# Designing a minibinder for a Halomonas tautomerase

How can a small protein satisfy a strand's backbone hydrogen bonds, cover greasy helical side chains and accommodate nearby charges, all at once? This is the problem posed by a site on the tautomerase of Halomonas montanilacus. All structures and binding outcomes here are computed, and none is measured.

Target sequence: MQETTPDINIRIIRGPVSAEQKAALIEGATTLLVEVLGKNPQTTVVVIDEVSEENWGIAGKTVAARKRGPG

Starting 82-residue binder: NVVFGNYDGASPEGEEVINAIRDRIEMAIYRERPNRAELPFMTKGGYPFEITVTADSSAAKKAKVILRIAEMILDFVEENAQ

Predicted starting complex, target first:
């Protein structure tokens, strides 16, 4: 069950990070919250939001557009 | 005030980005702005990322967690670029 506000949200572009690496991110982030913040690992929620290059905008342009041609 | 924890983030591939993240976190803490979604961080390949920690803890502890996660992302993206 996913909560509406996770303890950690990691937002990245879809593609550069593998599924195995995403699993490692979740495990590592959970460990960090336990070790640094003292959180309970059994209730720690980490979410990875993968966003396509066409759906992530910076200063009015998508990441996809910025890679094709600078303004 | 600027607060740092111990970071194991001296990777040569990511050192410049990690330093930039640290500087921006320091400015956010100094300005009492714990949310970092306003200024996305970029990998070497031009891929932005954001890390949000929601916790009742000091800005320094949240910064330590953010930096360590940023290091992992940078390492994975660099690993896949090879």
């Amino acid at each position: 069950m996913q909560e509406t506000t996770p303890d950690i949200n990691i937002r990245i572009i879809r593609g550069p990070v593998s599924a195995e690496q995403k699993a490692a991110l979740i495990e590592g982030a959970t460990t960090l919250l336990v070790e640094v913040l003292g959180k309970n690992p059994q209730t720690t929620v980490v979410v990875i939001d993968e966003v396509s290059e066409e759906n992530w905008g910076i200063a009015g342009k998508t990441v996809a557009a910025r890679k094709r041609g600078p303004g | 005030n600027v607060v740092f924890g111990n970071y194991d983030g001296a990777s040569p591939e990511g050192e410049e980005v990690i330093n930039a993240i640290r500087d921006r976190i320091e400015m956010a803490i100094y300005r009492e702005r714990p949310n970092r979604a306003e200024l996305p961080f970029m990998t070497k390949g031009g891929y932005p990322f954001e890390i949000t920690v929601t916790a009742d803890s000091s800005a320094a502890k949240k910064a330590k967690v953010i930096l360590r996660i940023a290091e992992m992302i940078l390492d994975f993206v660099e690993e896949n670029a090879q």

The binder pairs its third strand with a target strand and lays its second helix against a target helix. Residues belong to the binder unless marked as the target's.

## Trial 1

On strand 3, F49 grazes target R11, I12 and W56; on helix 2, I73 rests against target L25. What do F49W and I73T do?

Prediction: They make a far poorer predicted binder. W49 settles against target I12, while T73 only skims target L25. Polarity in a greasy patch or the larger ring could be responsible.

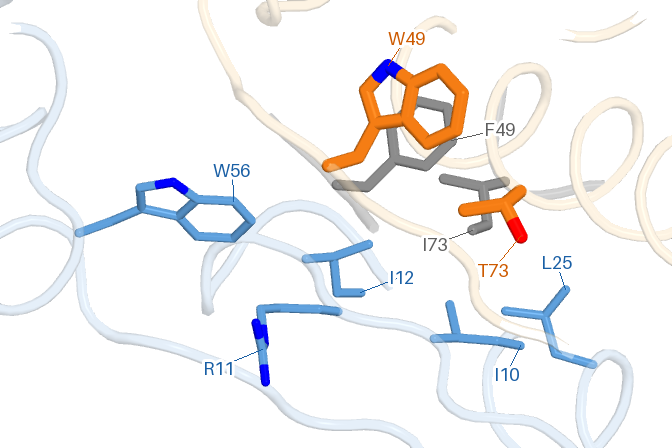
F49W and I73T near target I12 and L25, with old side chains gray, new ones orange and target residues blue. In every panel, a dashed line is a polar contact in that particular model; the description keeps to bonds found in a majority of the models.

## Trial 2

N19, on helix 1, has no lasting target contact. Does N19D matter?

Prediction: Predicted binding is about the same, and the starting design remains the current lead. D19 also stays off the target, which probably explains why.

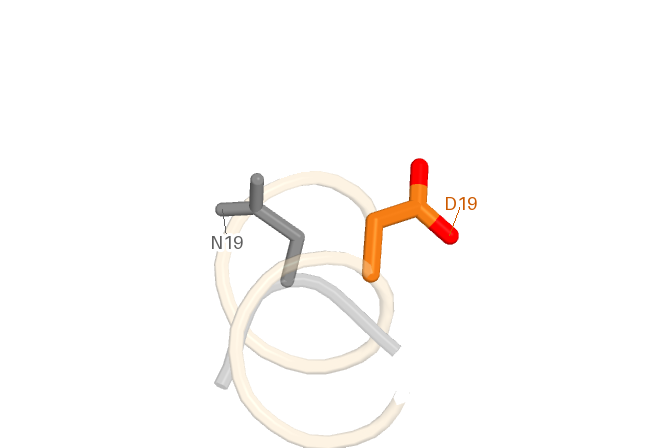
N19D, with no target residue close enough to draw.

## Trial 3

Strand residues E50 and T52 pair backbones with target R11 and N9. E50 also salt-bridges target R11 and touches target W56, while helical V65 meets target L32, L33 and V36. What follows from E50Y, T52Y and V65E?

Prediction: The variant is a much poorer predicted binder and cannot be placed reliably. Removing a salt bridge and pushing charge toward hydrocarbon are both plausible costs.

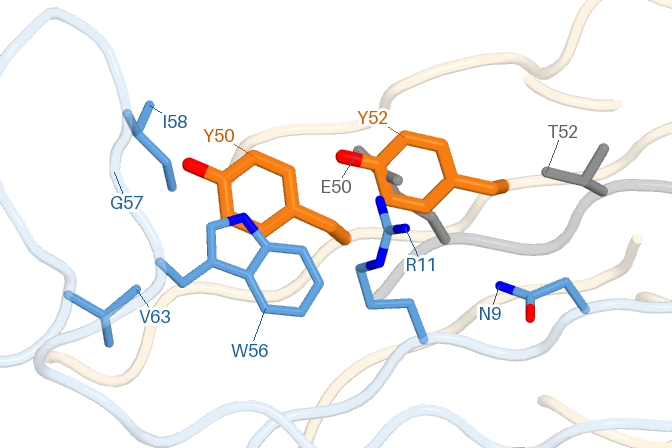
E50Y and T52Y overlaid on the earlier pose, near target N9, R11 and W56.

## Trial 4

I51 on strand 3 brushes target N9, and K61 on helix 2 lies against target V36 and L37. How do I51G and K61G fare?

Prediction: A far poorer predicted binder results, its position uncertain. Glycines remove packing surface and may loosen both strand and helix.

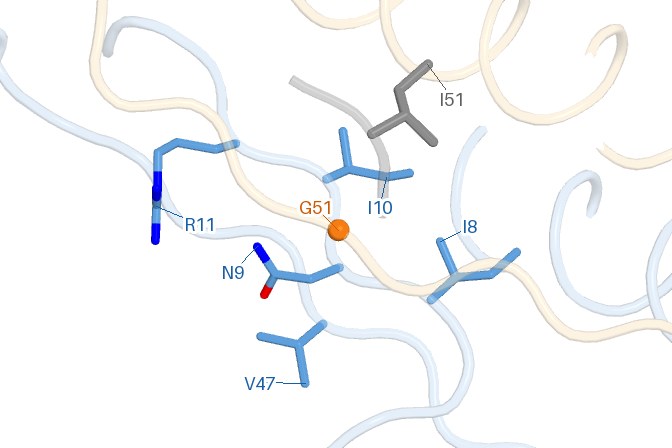
I51G overlaid on the earlier pose, near target I8, N9 and I10.

## Trial 5

On strand 3, Y47 contacts target I13, P16 and K67, and P48 nestles among target I13, W56, I58 and V63. Helical V77 grazes target P16 and V17. What about Y47R, P48F and V77T?

Prediction: This is a poorer predicted binder. R47 loses steady contact, perhaps repelled by target K67. F48 gains a backbone hydrogen bond to target I13 but packs only against target I58, and T77 hardly engages.

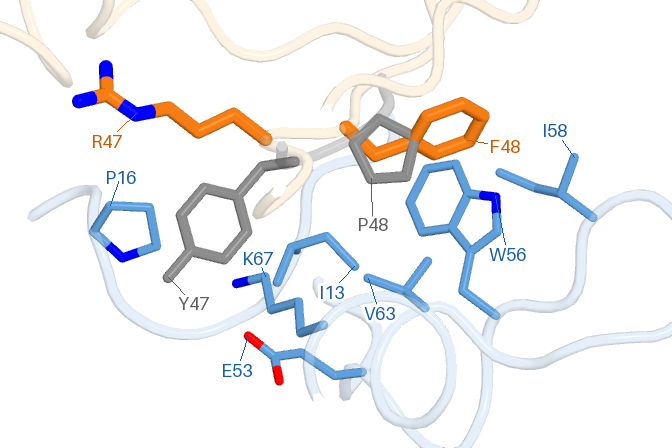
P48F and Y47R near target I13, W56, I58 and K67.

## Trial 6

Loop residue G45 skims target K67; strand residue T54 touches target T5 and pairs with target D7. What do G45E and T54N bring?

Prediction: The pair gives a better predicted binder and joins the current lead. N54 keeps those contacts and adds a hydrogen bond to target P6's backbone. That may help, but E45, despite lacking steady contact, cannot be excluded.

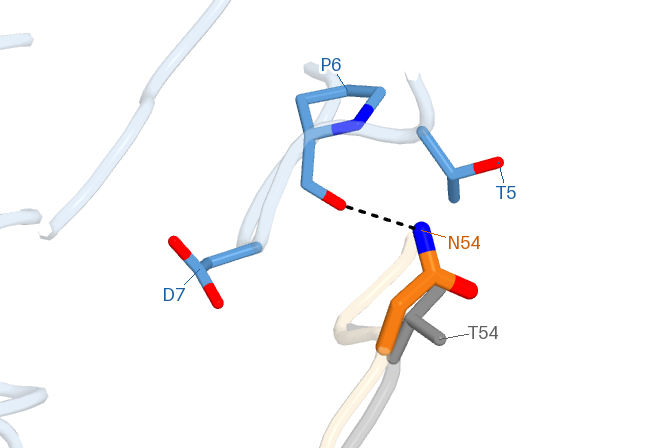
T54N beside target T5, P6 and D7.

## Trial 7

Y47 leans on target I13 and P16 and hydrogen-bonds to target K67. What does Y47D alone do?

Prediction: It yields a better predicted binder and is carried forward. D47 still touches target I13 and forms a salt bridge with target K67. A negative charge seems to suit this spot, even with target E53 nearby.

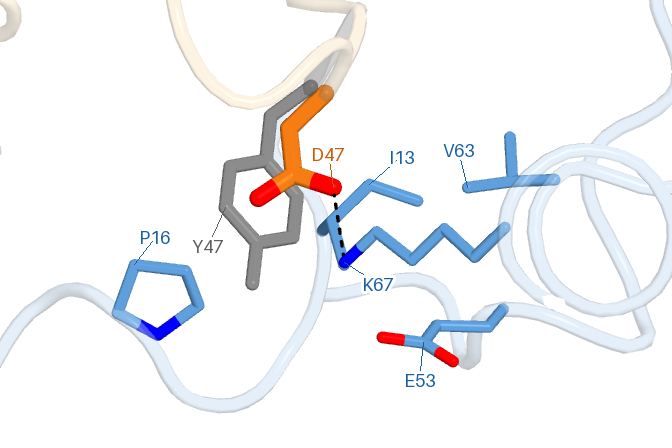
Y47D among target I13, P16, E53 and K67.

## Trial 8

On helix 2, I69 sits against target I8, I10 and A29, and N80 hydrogen-bonds to target P16 and Q21. Loop residue N35 has no steady partner. What comes of N35K, I69Y and N80M?

Prediction: Together they make a much poorer predicted binder. Y69 additionally reaches target L25 and L32, but I73 loses target L25 and M80 lacks both hydrogen bonds. The bulky tyrosine may disturb the helix's seating.

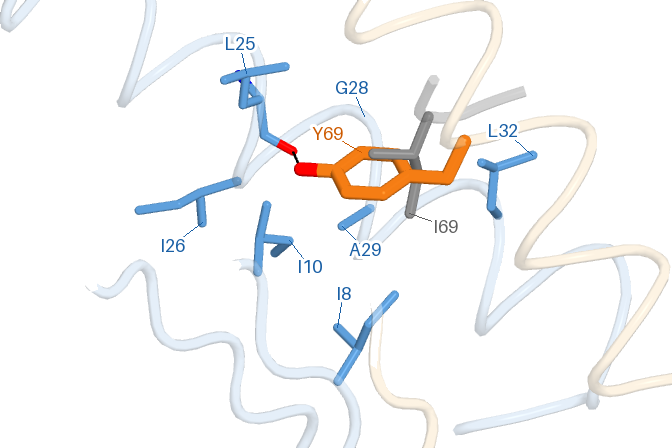
I69Y among target I8, I10, L25, A29 and L32.

## Trial 9

Along helix 2, V65 now contacts target V36, and E79 brushes target Q21. How do V65L and E79Q compare?

Prediction: The design becomes a poorer predicted binder. Yet L65 touches target L32, L33, V36 and L37, and Q79 hydrogen-bonds to target Q21, so the contacts do not explain the decline.

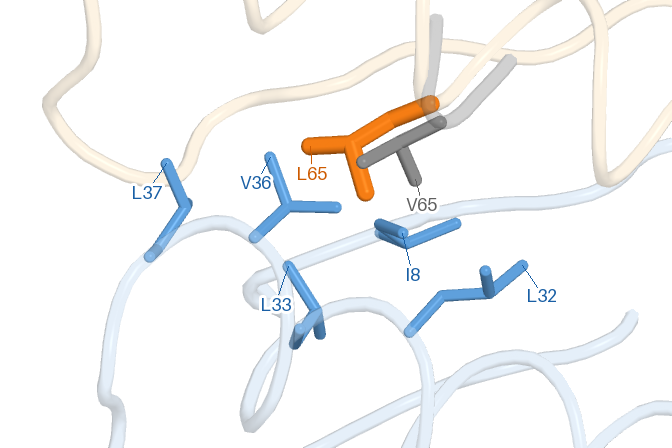
V65L near target L32, L33, V36 and L37.

## Trial 10

Loop residue G9 makes no steady contact, and E79 only skims target Q21. What is the effect of G9S and E79K?

Prediction: Expected binding hardly moves, and neither is kept. Neither new residue holds on to the target, suggesting that both are peripheral.

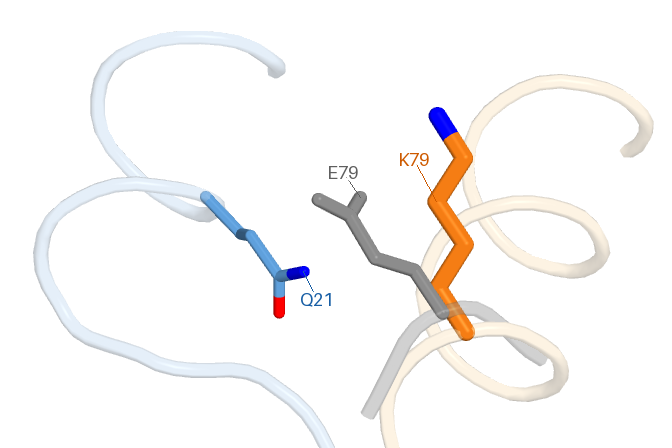
E79K near target Q21.

## Trial 11

N54 hydrogen-bonds to target P6 and D7, I73 meets target L25, and N80 bonds to target P16 and Q21. What happens with N54S, I73V and N80A?

Prediction: The variant is a comparable predicted binder, so the current lead stands. S54 retains the strand pairing, V73 still meets target L25, and A80 rests on target P16. The lost side-chain hydrogen bonds appear dispensable, or are offset.

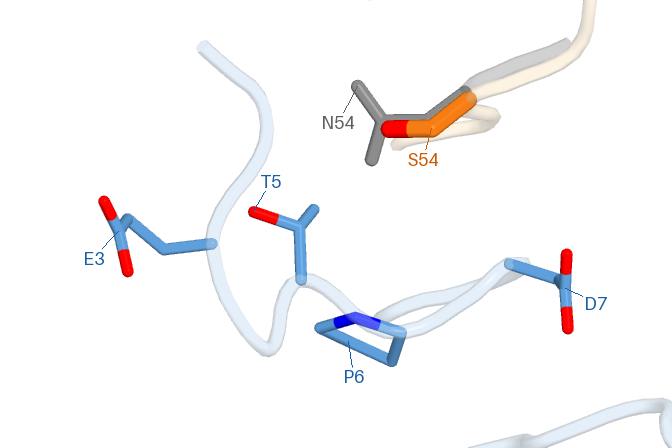
N54S beside target T5, P6 and D7.

## Trial 12

K64, on helix 2, lightly touches target V36. What does reversing its charge with K64E do?

Prediction: It produces a poorer predicted binder, although E64 packs against target V36. The contacts offer no explanation; altered electrostatics is one possibility.

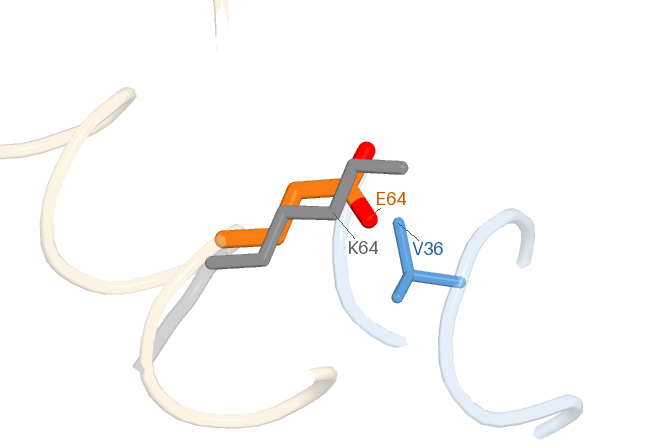
K64E beside target V36.

## Trial 13

F49 rests on target I12, E79 grazes target Q21, and N80 bonds to target P16 and Q21. How do F49Y, E79K and N80D fare?

Prediction: The result is a far poorer predicted binder. Y49 only skims the target, while K79 and D80 have no steady partners. Since E79K is tolerated in trial 10, the added hydroxyl or the charge at 80 seems the likelier cause.

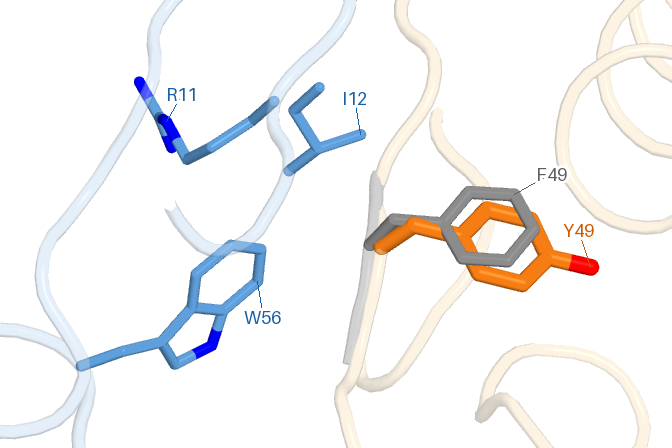
F49Y near target R11, I12 and W56.

## Trial 14

On helix 2, K61 touches target V36 and L37, K62 has no steady contact, and I69 meets target I8, I10 and A29. What about K61E, K62N and I69G?

Prediction: These give a much poorer predicted binder. E61 keeps target L37 and N62 brushes it, but G69 loses isoleucine's contacts and I73 leaves target L25. A hole in the hydrophobic interface probably contributes.

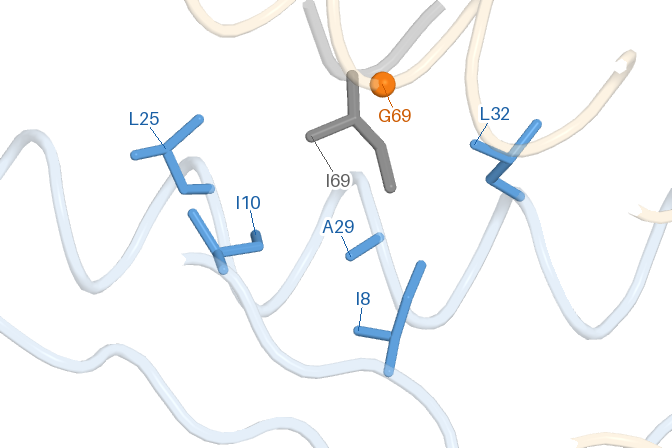
I69G among target I8, I10, L25, A29 and L32.

## Trial 15

P48 fits among target I13, W56, I58 and V63, while helical F76 covers target Q21, A24 and L25. What do P48S and F76Y change?

Prediction: They leave a far poorer predicted binder. S48 retains only target W56, Y76 loses target A24, and D47 slips off target I13. Small, polar serine probably suits that greasy patch badly, though tyrosine may share the blame.

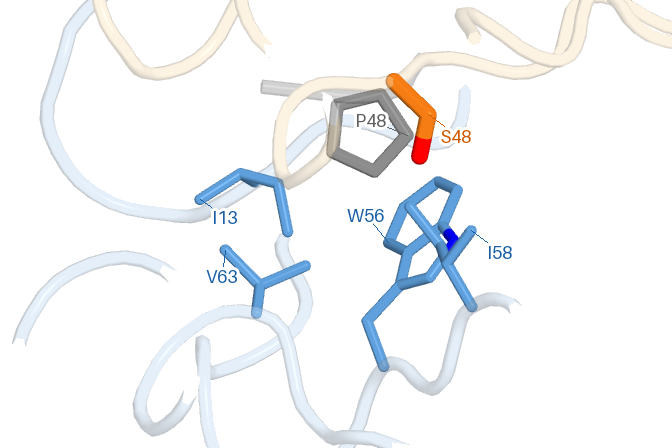
P48S among target I13, W56, I58 and V63.

## Trial 16

On helix 2, M72 lies across target L25 and G28, and E79 skims target Q21. What follows from M72L and E79D?

Prediction: A poorer predicted binder emerges. L72 keeps only target L25, and D79 has no steady contact. Branched leucine may lack methionine's reach toward target G28.

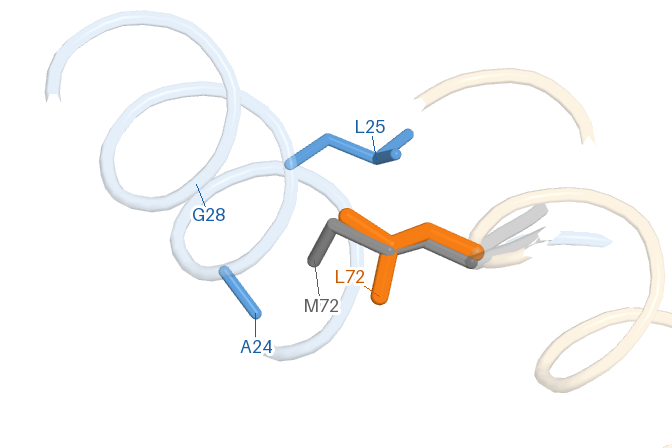
M72L near target A24, L25 and G28.

## Trial 17

Neither loop residue N6 nor P40 on strand 2 steadily touches the target; F76 covers target Q21, A24 and L25. What do N6F, P40F and F76M do?

Prediction: The combination is a better predicted binder and becomes the current lead. F40 packs against target W56 and I58, M76 keeps target Q21 and L25, and F6 stays unengaged. The new aromatic packing is a plausible cause, though no variant isolates it.

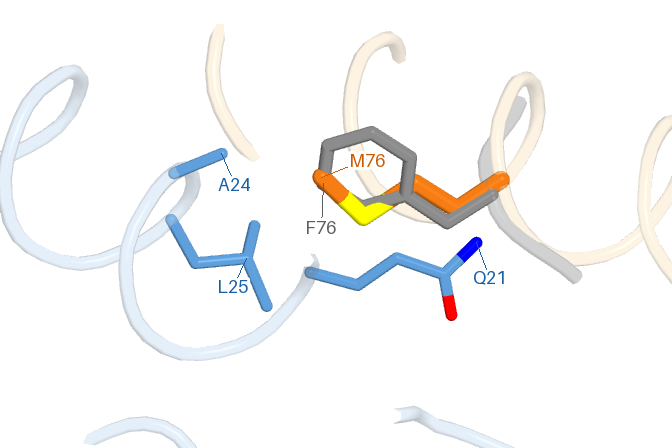
F76M near target Q21, A24 and L25.

## Trial 18

D47 salt-bridges target K67, F49 touches target I12, and I69 contacts target I8, I10, A29 and L32. How do D47E, F49M and I69H compare?

Prediction: This design is a much poorer predicted binder. E47 and M49 keep those partners, while H69 loses target L32. Burying polar histidine may be costly, as may losing the ring at 49.

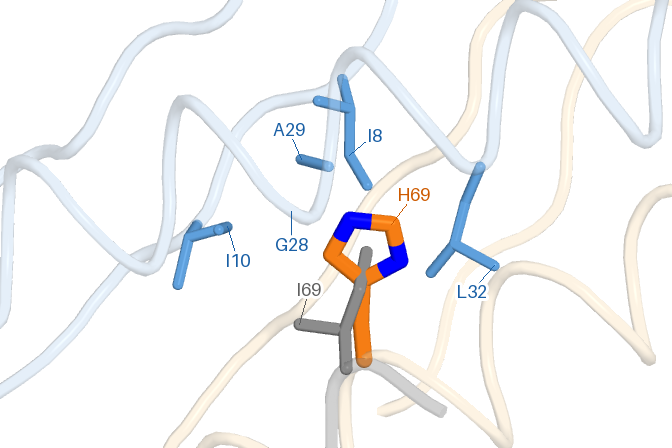
I69H among target I8, I10, A29 and L32.

## Trial 19

D47 pairs with target K67 while lying close to target E53. What does D47E do by itself?

Prediction: Predicted binding is essentially unchanged, and D47 stays. E47 touches target P16, losing both the salt bridge and the like-charge encounter, effects that may cancel. This points to F49M or I69H as the trouble in trial 18.

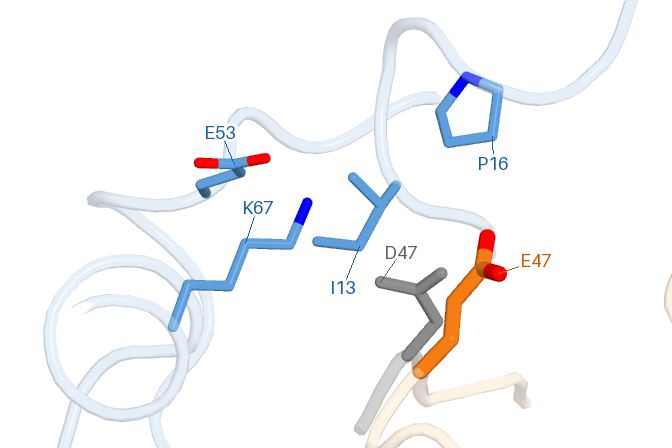
D47E among target I13, P16, E53 and K67.

## What this target wants

The best design comes from trial 17. Carrying N6F, P40F, G45E, Y47D, T54N and F76M, it is a far better predicted binder than the start, with a confidently modelled interface.

Final sequence: NVVFGFYDGASPEGEEVINAIRDRIEMAIYRERPNRAELFFMTKEGDPFEITVNADSSAAKKAKVILRIAEMILDMVEENAQ

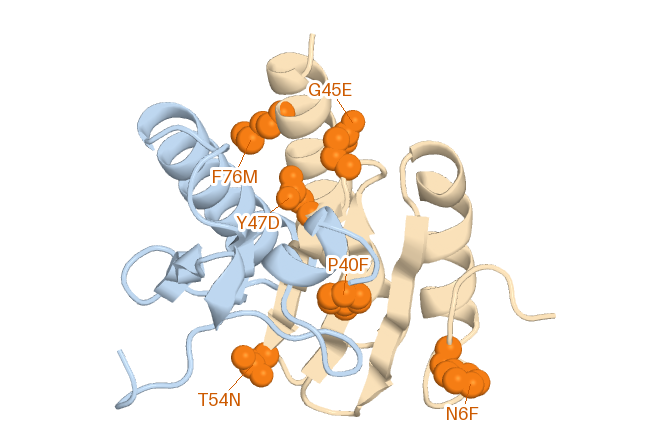
The final complex, with the target pale blue, the binder pale orange and side chains that differ from the start as orange spheres.

The predictions favor a strand whose positions 50, 52 and 54 pair with target R11, N9 and D7, with E50 adding a salt bridge. Beside it they favor an acidic residue at 47 near target K67, the only gain traced to a single mutation. P48 and F40 cover target W56 and I58, and F49 meets target I12.

On the helix, they favor fitted nonpolar side chains: V65, I69, M72, isoleucine or valine at 73, and M76, with lysine retained at 64. Positions 19 and 79 look more forgiving, and 80 can accept alanine.

They disfavor glutamate at 64 and, judging from combined mutations, glycine within the contacting strand or helix, polar groups in greasy patches, and extra bulk at 65 or 69. Additional contacts alone do not make a better predicted binder.